Mutations in a nanobody designed against ribonuclease P protein

The target was the ribonuclease P protein component from a Bdellovibrionales bacterium.

Target sequence: MSKVVTERFPKTARLLRTSDFSFRPFRRYETASFRIFYTTAGSGRLGLSISKRVLKNASARNRVRRLAREAFRKNRELFAGMDLNVVGRDRLREAWKHLSTKEVASELSDFIAKTR

Starting nanobody, numbered sequentially like the target: QVQLVESGGGLVQSGDSLRLSCTASGRTSDIVLIGWYRQAPGKRRELVADIQSSGTIFYADSVKGRFTISRDNTKDTVYLQMNSLKPEDTAVYYCNALDGIESPDYWGKGTQVTVSS

Predicted structure:
């Protein structure tokens, strides 16, 4: 059974309030499967949001969340000092079954390369 | 800014083939994903196939084995070869491109594909 990661962010698709991170606005990056809102003035927090509008099936949402959490956990040092709010893109509606560990890792590499 | 222009749509019979083209112009160097969506009347627009700048390709289950996406990076053109067409493939086909930094996605105007039985 995969390790369960408890989320610290609310269920909404955004960080709590911008004022909770008041010294910097968050920035935005899009990969094939995810829209990533981030700040480099963070404390290593991760939010994951997959809307029912994107994926109606709870098991599909859970699979995508698990893949994303694993990728973040295995690469935590690359995200040091960042807060991330990772939102599933509509592309997942058709692509979620074919999303693999390799593909998520590739998308994270693109994010880090373009934003660090 | 990116502009996308589709071509190649038309009216064909079941079993026929068509080849769609999408040409991107403007600031195309930052495109990380380009591909095709389709929308039939009364339905949600759905992803058909796309290709990432890395070369990774996705096909929707409904078209896998029948459709082939390819690109010519020297011309910023992406093709969708559609074989063994079915009436269920009837839709407006849209080219879509993603710039990782800019949002929202870029969309073409669409090209109609009609497959009669």
């Amino acid at each position: 059974m995969s390790k369960v990661v408890t989320e610290r962010f609310p269920k909404t698709a955004r960080l709590l309030r911008t004022s909770d991170f008041s010294f910097r606005p968050f920035r935005r990056y899009e990969t094939a499967s995810f829209r990533i809102f981030y700040t480099t003035a963070g404390s290593g927090r991760l939010g994951l949001s997959i809307s029912k509008r994107v994926l109606k099936n709870a098991s599909a949402r859970n699979r995508v969340r698990r893949l994303a959490r694993e990728a973040f956990r295995k690469n935590r040092e690359l995200f040091a000092g960042m807060d991330l709010n990772v939102v599933g893109r509509d592309r997942l509606r058709e692509a979620w079954k074919h999303l693999s560990t390799k593909e998520v890792a590739s998308e994270l590499s693109d994010f880090i390369a373009k934003t660090r | 800014q990116v502009q996308l222009v589709e071509s190649g749509g038309g009216l064909v019979q079941s079993g026929d083939s068509l080849r769609l083209s999408c040409t991107a112009s403007g600031r195309t160097s930052d495109i990380v994903l380009i591909g095709w969506y389709r929308q039939a009347p009364g339905k949600r627009r759905e992803l058909v196939a796309d290709i990432q700048s890395s070369g990774t390709i996705f096909y929707a289950d409904s078209v896998k084995g029948r459709f082939t996406i390819s690109r010519d990076n020297t011309k910023d053109t992406v093709y969708l070869q559609m074989n063994s067409l079915k009436p269920e493939d009837t839709a407006v086909y849209y080219c879509n491109a993603l710039d990782g930094i800019e949002s929202p996605d870029y969309w073409g105007k669409g090209t109609q594909v009609t497959v009669s039985s």

All structures and binding effects described here were computed, and none was measured.

Each mutant was built on the reference, the best design up to that point, and compared with it. The first carried Q52L in CDR2, where the glutamine rested against target A32. The calculation strongly disfavored it, and no reliable binding pose emerged. Leucine is close to glutamine in size but cannot form hydrogen bonds, so the polar amide may have mattered beside the charged target residues nearby.

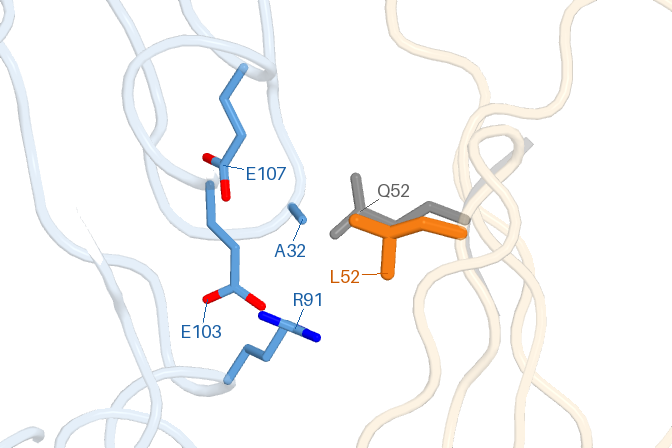
Q52L near target A32, R91, E103 and E107, with the old side chain in gray, the new one in orange and target residues in blue. Only one of the repeated predictions is pictured each time, with dashes for its possible hydrogen bonds; the text counts only contacts that most of the models share.

V32P changed a CDR1 valine that only grazed target Y29, E30 and D110. The calculation was indifferent to it, and the reference was kept. The pose shifted, leaving the proline in faint contact with target T18 and giving binder D105 a salt bridge to target R28. The valine's light contacts appeared to be dispensable.

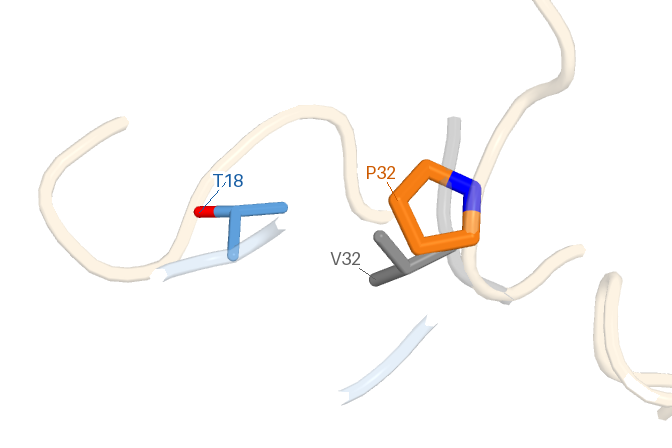
V32P beside target T18, with the old binder laid onto the new pose.

Q52E replaced the glutamine lying against target A32 with its acidic counterpart. This mutant was strongly disfavored, and the binder could not be placed with confidence. Glutamate keeps the shape but trades a hydrogen-bond donor for a negative charge, probably a poor match for nearby target E103 and E107.

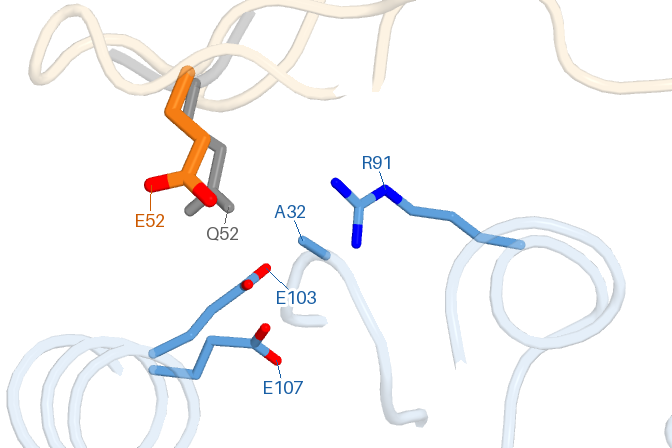
Q52E laid onto the reference pose, near target A32, R91, E103 and E107.

D50L altered the CDR2 aspartate that formed a salt bridge with target R91. It was strongly disfavored by the calculation and had no dependable pose. A leucine would leave the arginine facing a hydrocarbon side chain, with nothing to balance its charge.

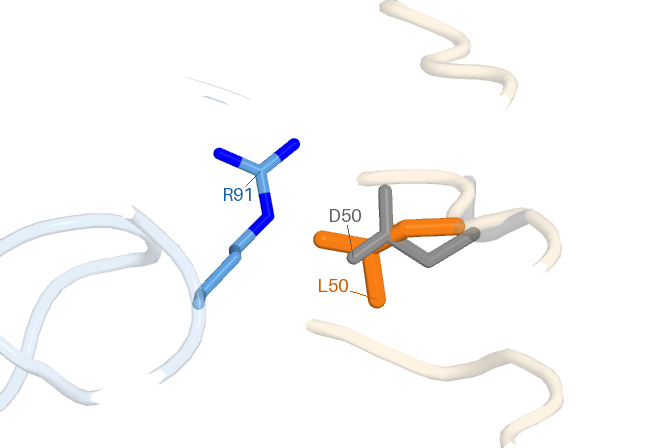
D50L laid onto the reference pose, with target R91.

D50N put an amide in place of the same partner of target R91. The calculation strongly disfavored this too, and left the pose uncertain. Asparagine preserves aspartate's size and can still form hydrogen bonds, so the two mutants together suggested that the negative charge itself was needed.

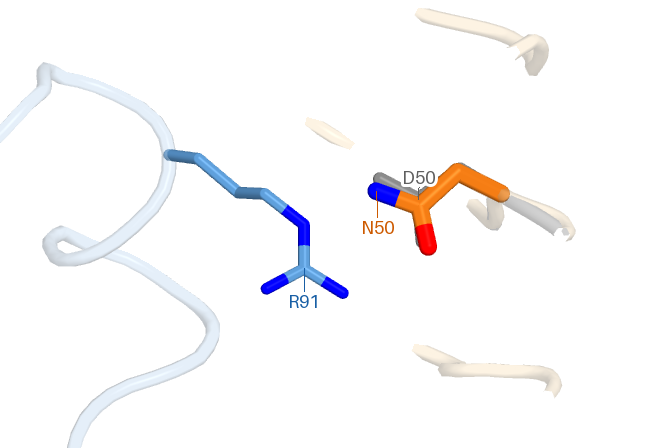
D50N laid onto the reference pose, with target R91.

Q52I/G100W changed both the glutamine against target A32 and a CDR3 glycine whose backbone was hydrogen-bonded to that of target E30. The pair was strongly disfavored, with no trustworthy pose. Isoleucine lacks the amide, and tryptophan may have crowded a place where the two backbones met, but their effects could not be separated.

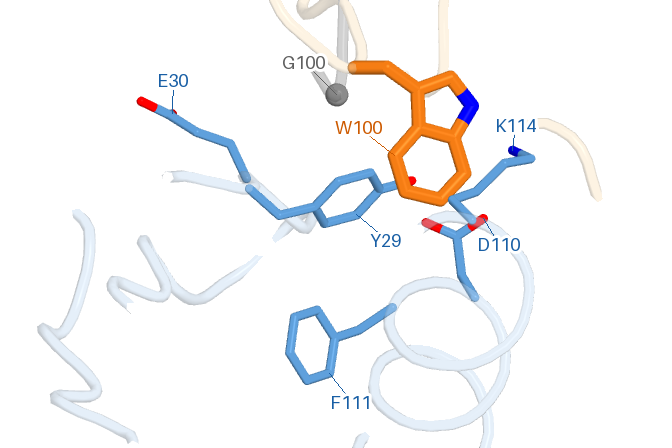
G100W laid onto the reference pose, among target Y29, E30, D110, F111 and K114.

F58N/G100Y replaced the CDR2 phenylalanine that lay across target E94, A95 and H98, along with the glycine bonded to the backbone of target E30. The calculation disfavored the combination and gave it no firm placement. Losing a broad ring against the target helix or adding bulk at the glycine could each have been responsible.

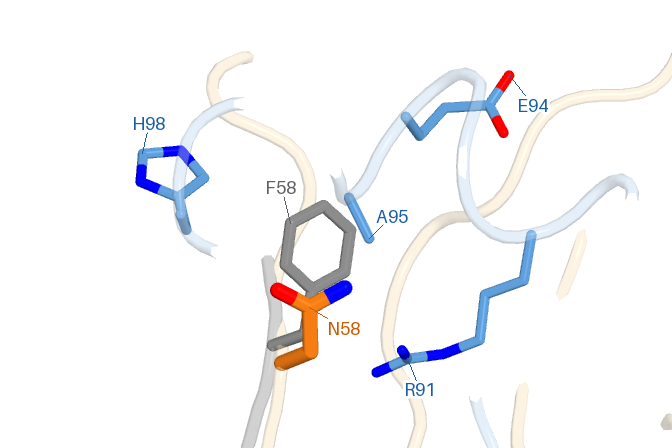
F58N with target R91, E94, A95 and H98.

F58H changed only the ring that covered target E94, A95 and H98. It was disfavored, and its pose was unreliable. Histidine is also flat and aromatic, but it is smaller and more polar, and probably covered the alanine and the aliphatic part of the glutamate less well.

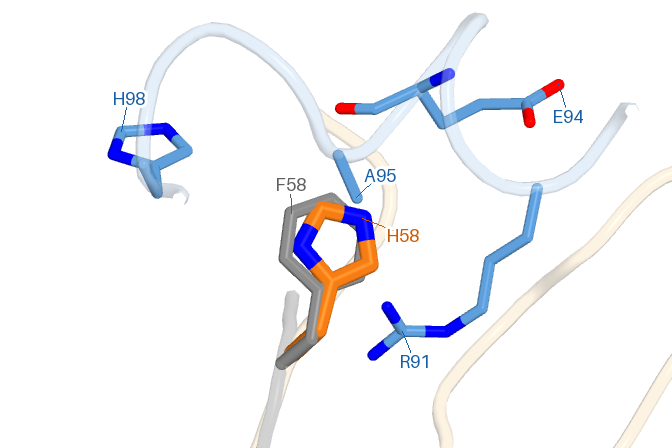
F58H with target R91, E94, A95 and H98.

L33M exchanged a CDR1 leucine in contact with target A32 for a more flexible hydrophobic residue. The result was neutral, so leucine stayed. Methionine made the same contact, suggesting that the alanine did not demand one exact shape.

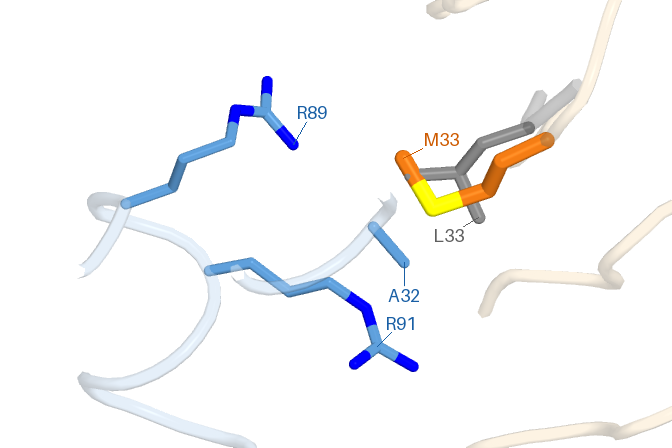
L33M near target A32, R89 and R91.

L98S shortened the CDR3 leucine that sat against target E30 and R89. The calculation disfavored it and found no convincing pose. These charged side chains have hydrocarbon stems that a leucine can cover, and serine was probably too small and polar to do so.

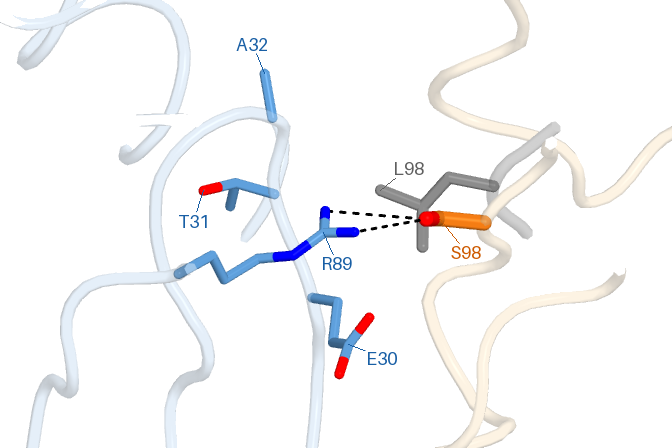
L98S among target E30, T31, A32 and R89.

L33I moved the branch point of the leucine touching target A32. It was neither favored nor disfavored, and was not kept. In a shifted pose, isoleucine held the contact with A32 and also reached target R91. Hydrophobic residues of about this size appeared interchangeable here.

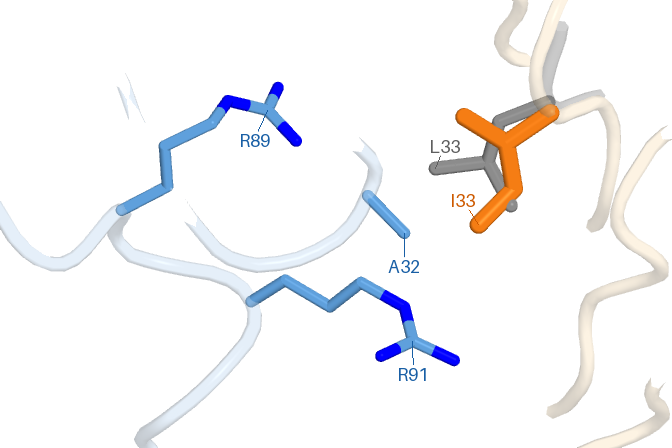
L33I near target A32, R89 and R91.

F58Y/S103A added a hydroxyl to the ring on target E94, A95 and H98, and removed one from a CDR3 serine that had no consistent target contact. The mutant was disfavored, and its placement was doubtful. A polar tip on the ring might have been unwelcome, as the histidine result hinted, but the serine mutation could also have contributed.

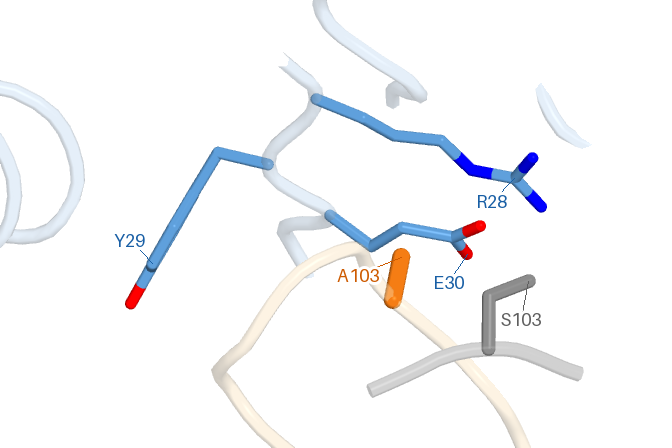
S103A laid onto the reference pose, near target R28, Y29 and E30.

Q52Y put an aromatic ring in place of the glutamine beside target A32. The calculation disfavored it, again without a secure pose. With hydrophobic, acidic and aromatic replacements all faring worse, the site seemed to suit glutamine's particular combination of modest size and a neutral amide, although the A32 contact alone did not explain this.

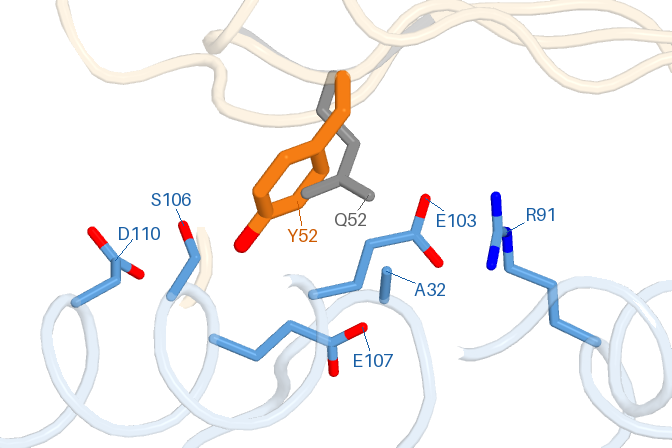
Q52Y among target A32, R91, E103, S106, E107 and D110.

E102T replaced a CDR3 glutamate that made no lasting contact with the target. It was favored by the calculation and became the reference. The pose shifted, the threonine brushed target R28, and binder T56 came to rest against target E103. Removing an acid from a loop that ran past target E30 may have helped, as may the new contact in CDR2.

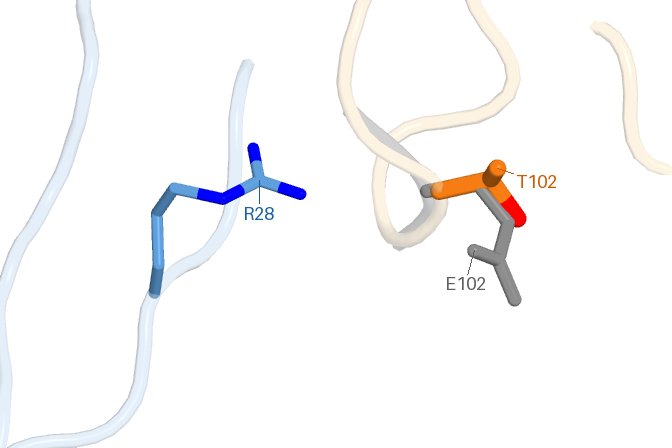
E102T beside target R28.

T102H then changed that threonine, with its faint contact to target R28. The calculation strongly favored it, and it was carried forward. Histidine made no persistent contact with the target, so the contacts did not explain the gain. An effect on the conformation of CDR3 was one possibility.

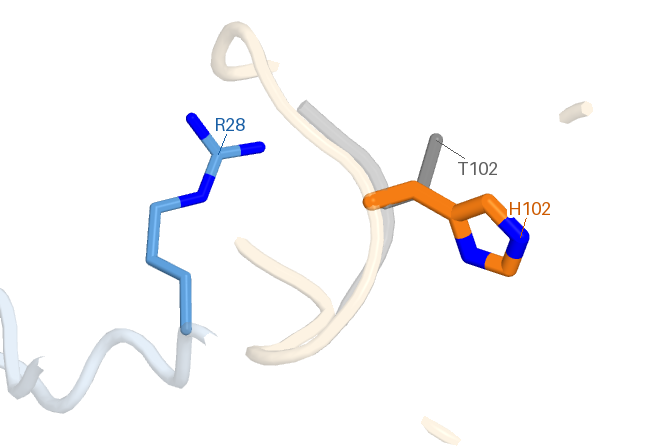
T102H near target R28.

S53R/P104G changed a CDR2 serine and a CDR3 proline, neither of which touched the target consistently. The pair was favored and became the new reference. R53 formed a salt bridge with target D110 and a hydrogen bond to target Y29, and lay against target K114 despite their like charges. G104 made no stable contact, but neighboring binder S103 now rested on target R28 and E30.

Elsewhere, binder D105 no longer sat close to the like charge of target E30, while binder R44 lost its contact with target R93 and binder L98 lost one with target T31. The arginine's reach and the glycine's flexibility were both plausible sources of the gain, and neither was tested alone.

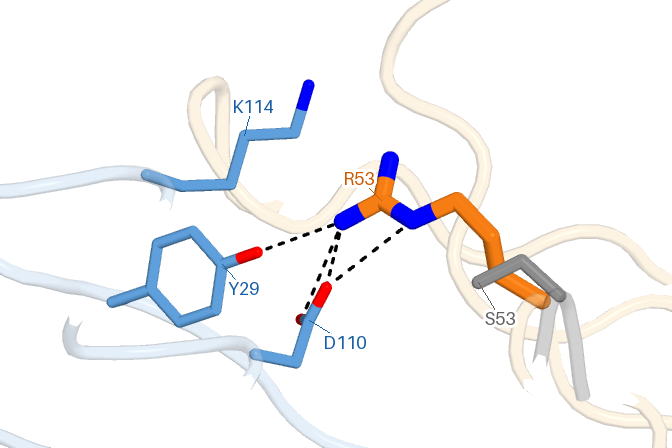
S53R with target Y29, D110 and K114.

I101V trimmed a CDR3 isoleucine that leaned on target Y29. It made no appreciable difference in the calculation, and isoleucine was retained. Valine kept the tyrosine contact. Binder D30 gained a salt bridge to target K114 and binder Q52 a hydrogen bond to target E103, while binder S103 stopped resting on target R28. New polar contacts thus did not guarantee better predicted binding.

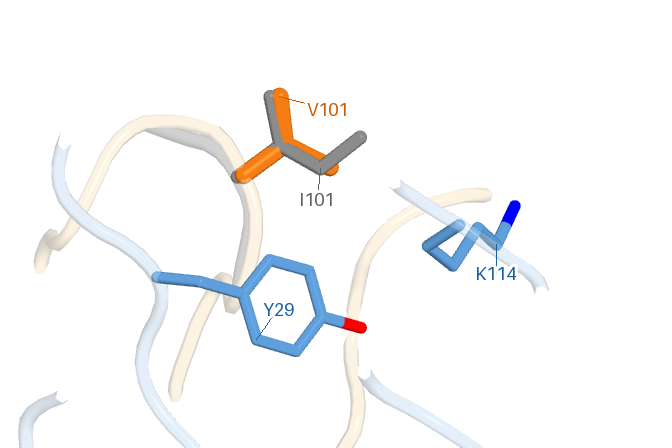
I101V near target Y29 and K114.

L33T/D99V replaced the leucine against target A32 and a CDR3 aspartate that lightly touched target E30. This mutant was strongly disfavored. The binder adopted a different pose, with T33 just reaching target F26 and R28 and V99 making no regular contact. Threonine may have been too small and polar for position 33, or the aspartate may have supported the loop, and the pair could not distinguish these explanations.

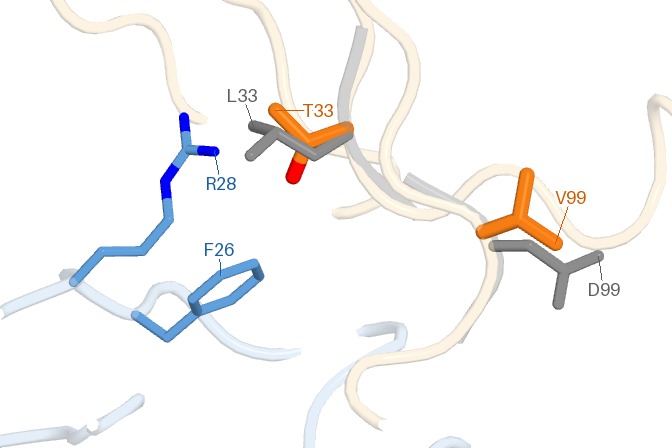
L33T/D99V with target F26 and R28, the old binder laid onto the new pose.

S54T added a methyl group to a CDR2 serine in marginal contact with target S106. The calculation strongly disfavored it. Threonine kept the same marginal contact, which left the size of the effect unexplained, though a branched side chain might have strained the turn next to R53.

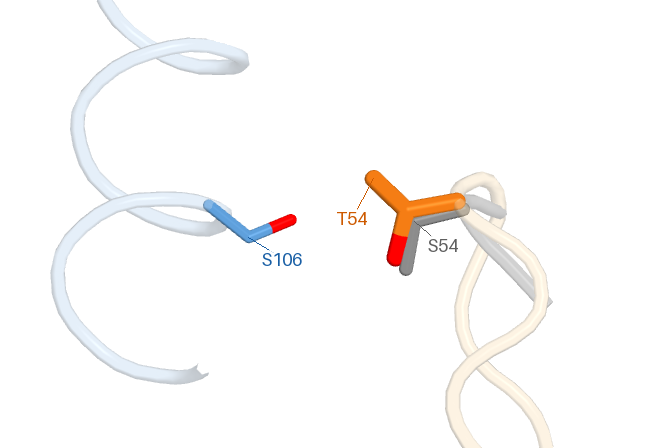
S54T beside target S106.

The best design overall carried S53R/E102H/P104G. It was strongly favored by the calculation over the starting nanobody, and its interface was predicted with confidence.

Final sequence: QVQLVESGGGLVQSGDSLRLSCTASGRTSDIVLIGWYRQAPGKRRELVADIQRSGTIFYADSVKGRFTISRDNTKDTVYLQMNSLKPEDTAVYYCNALDGIHSGDYWGKGTQVTVSS

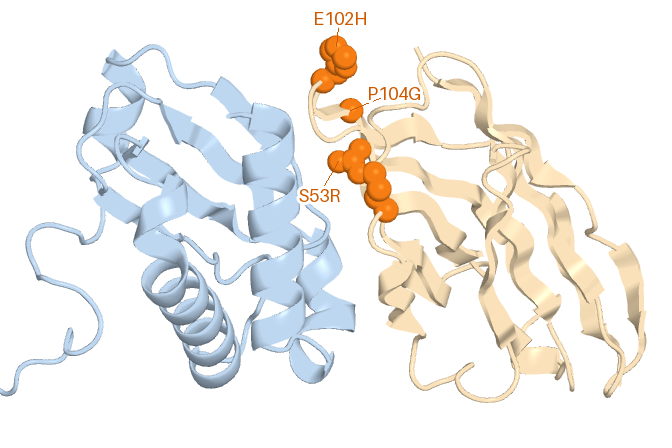
The final complex, with the target in pale blue, the binder in pale orange and side chains that differ from the start as orange spheres.

For this target, the predictions favored a CDR2 with an acid at position 50 facing target R91, glutamine at 52 beside target A32, serine at 54, and phenylalanine at 58 across target E94, A95 and H98. Arginine at 53, reaching target D110 and Y29, was favored in combination with glycine at 104. Binder position 33 accepted leucine, methionine or isoleucine against target A32.

In CDR3, the predictions favored leucine over serine at 98, against target E30 and R89, and histidine over threonine or glutamate at 102. Either isoleucine or valine at 101 suited target Y29. The best model also retained the backbone hydrogen bond from G100 to target E30 and a hydrogen bond from S103 to target R28, though neither residue was mutated alone. Binder D105 paired with target R89, and binder L47 and T56 touched target E94 and E103, respectively, but these three positions were never varied.

The predictions argued against neutralizing D50, replacing Q52 with a hydrophobic, acidic or aromatic residue, making positions 58 or 98 smaller and more polar, or branching position 54. Large aromatics at 100 also looked risky, on the weaker evidence of double mutants. The favored mutations all lay at positions with little or no prior target contact, while changes to the established contacts were at best neutral.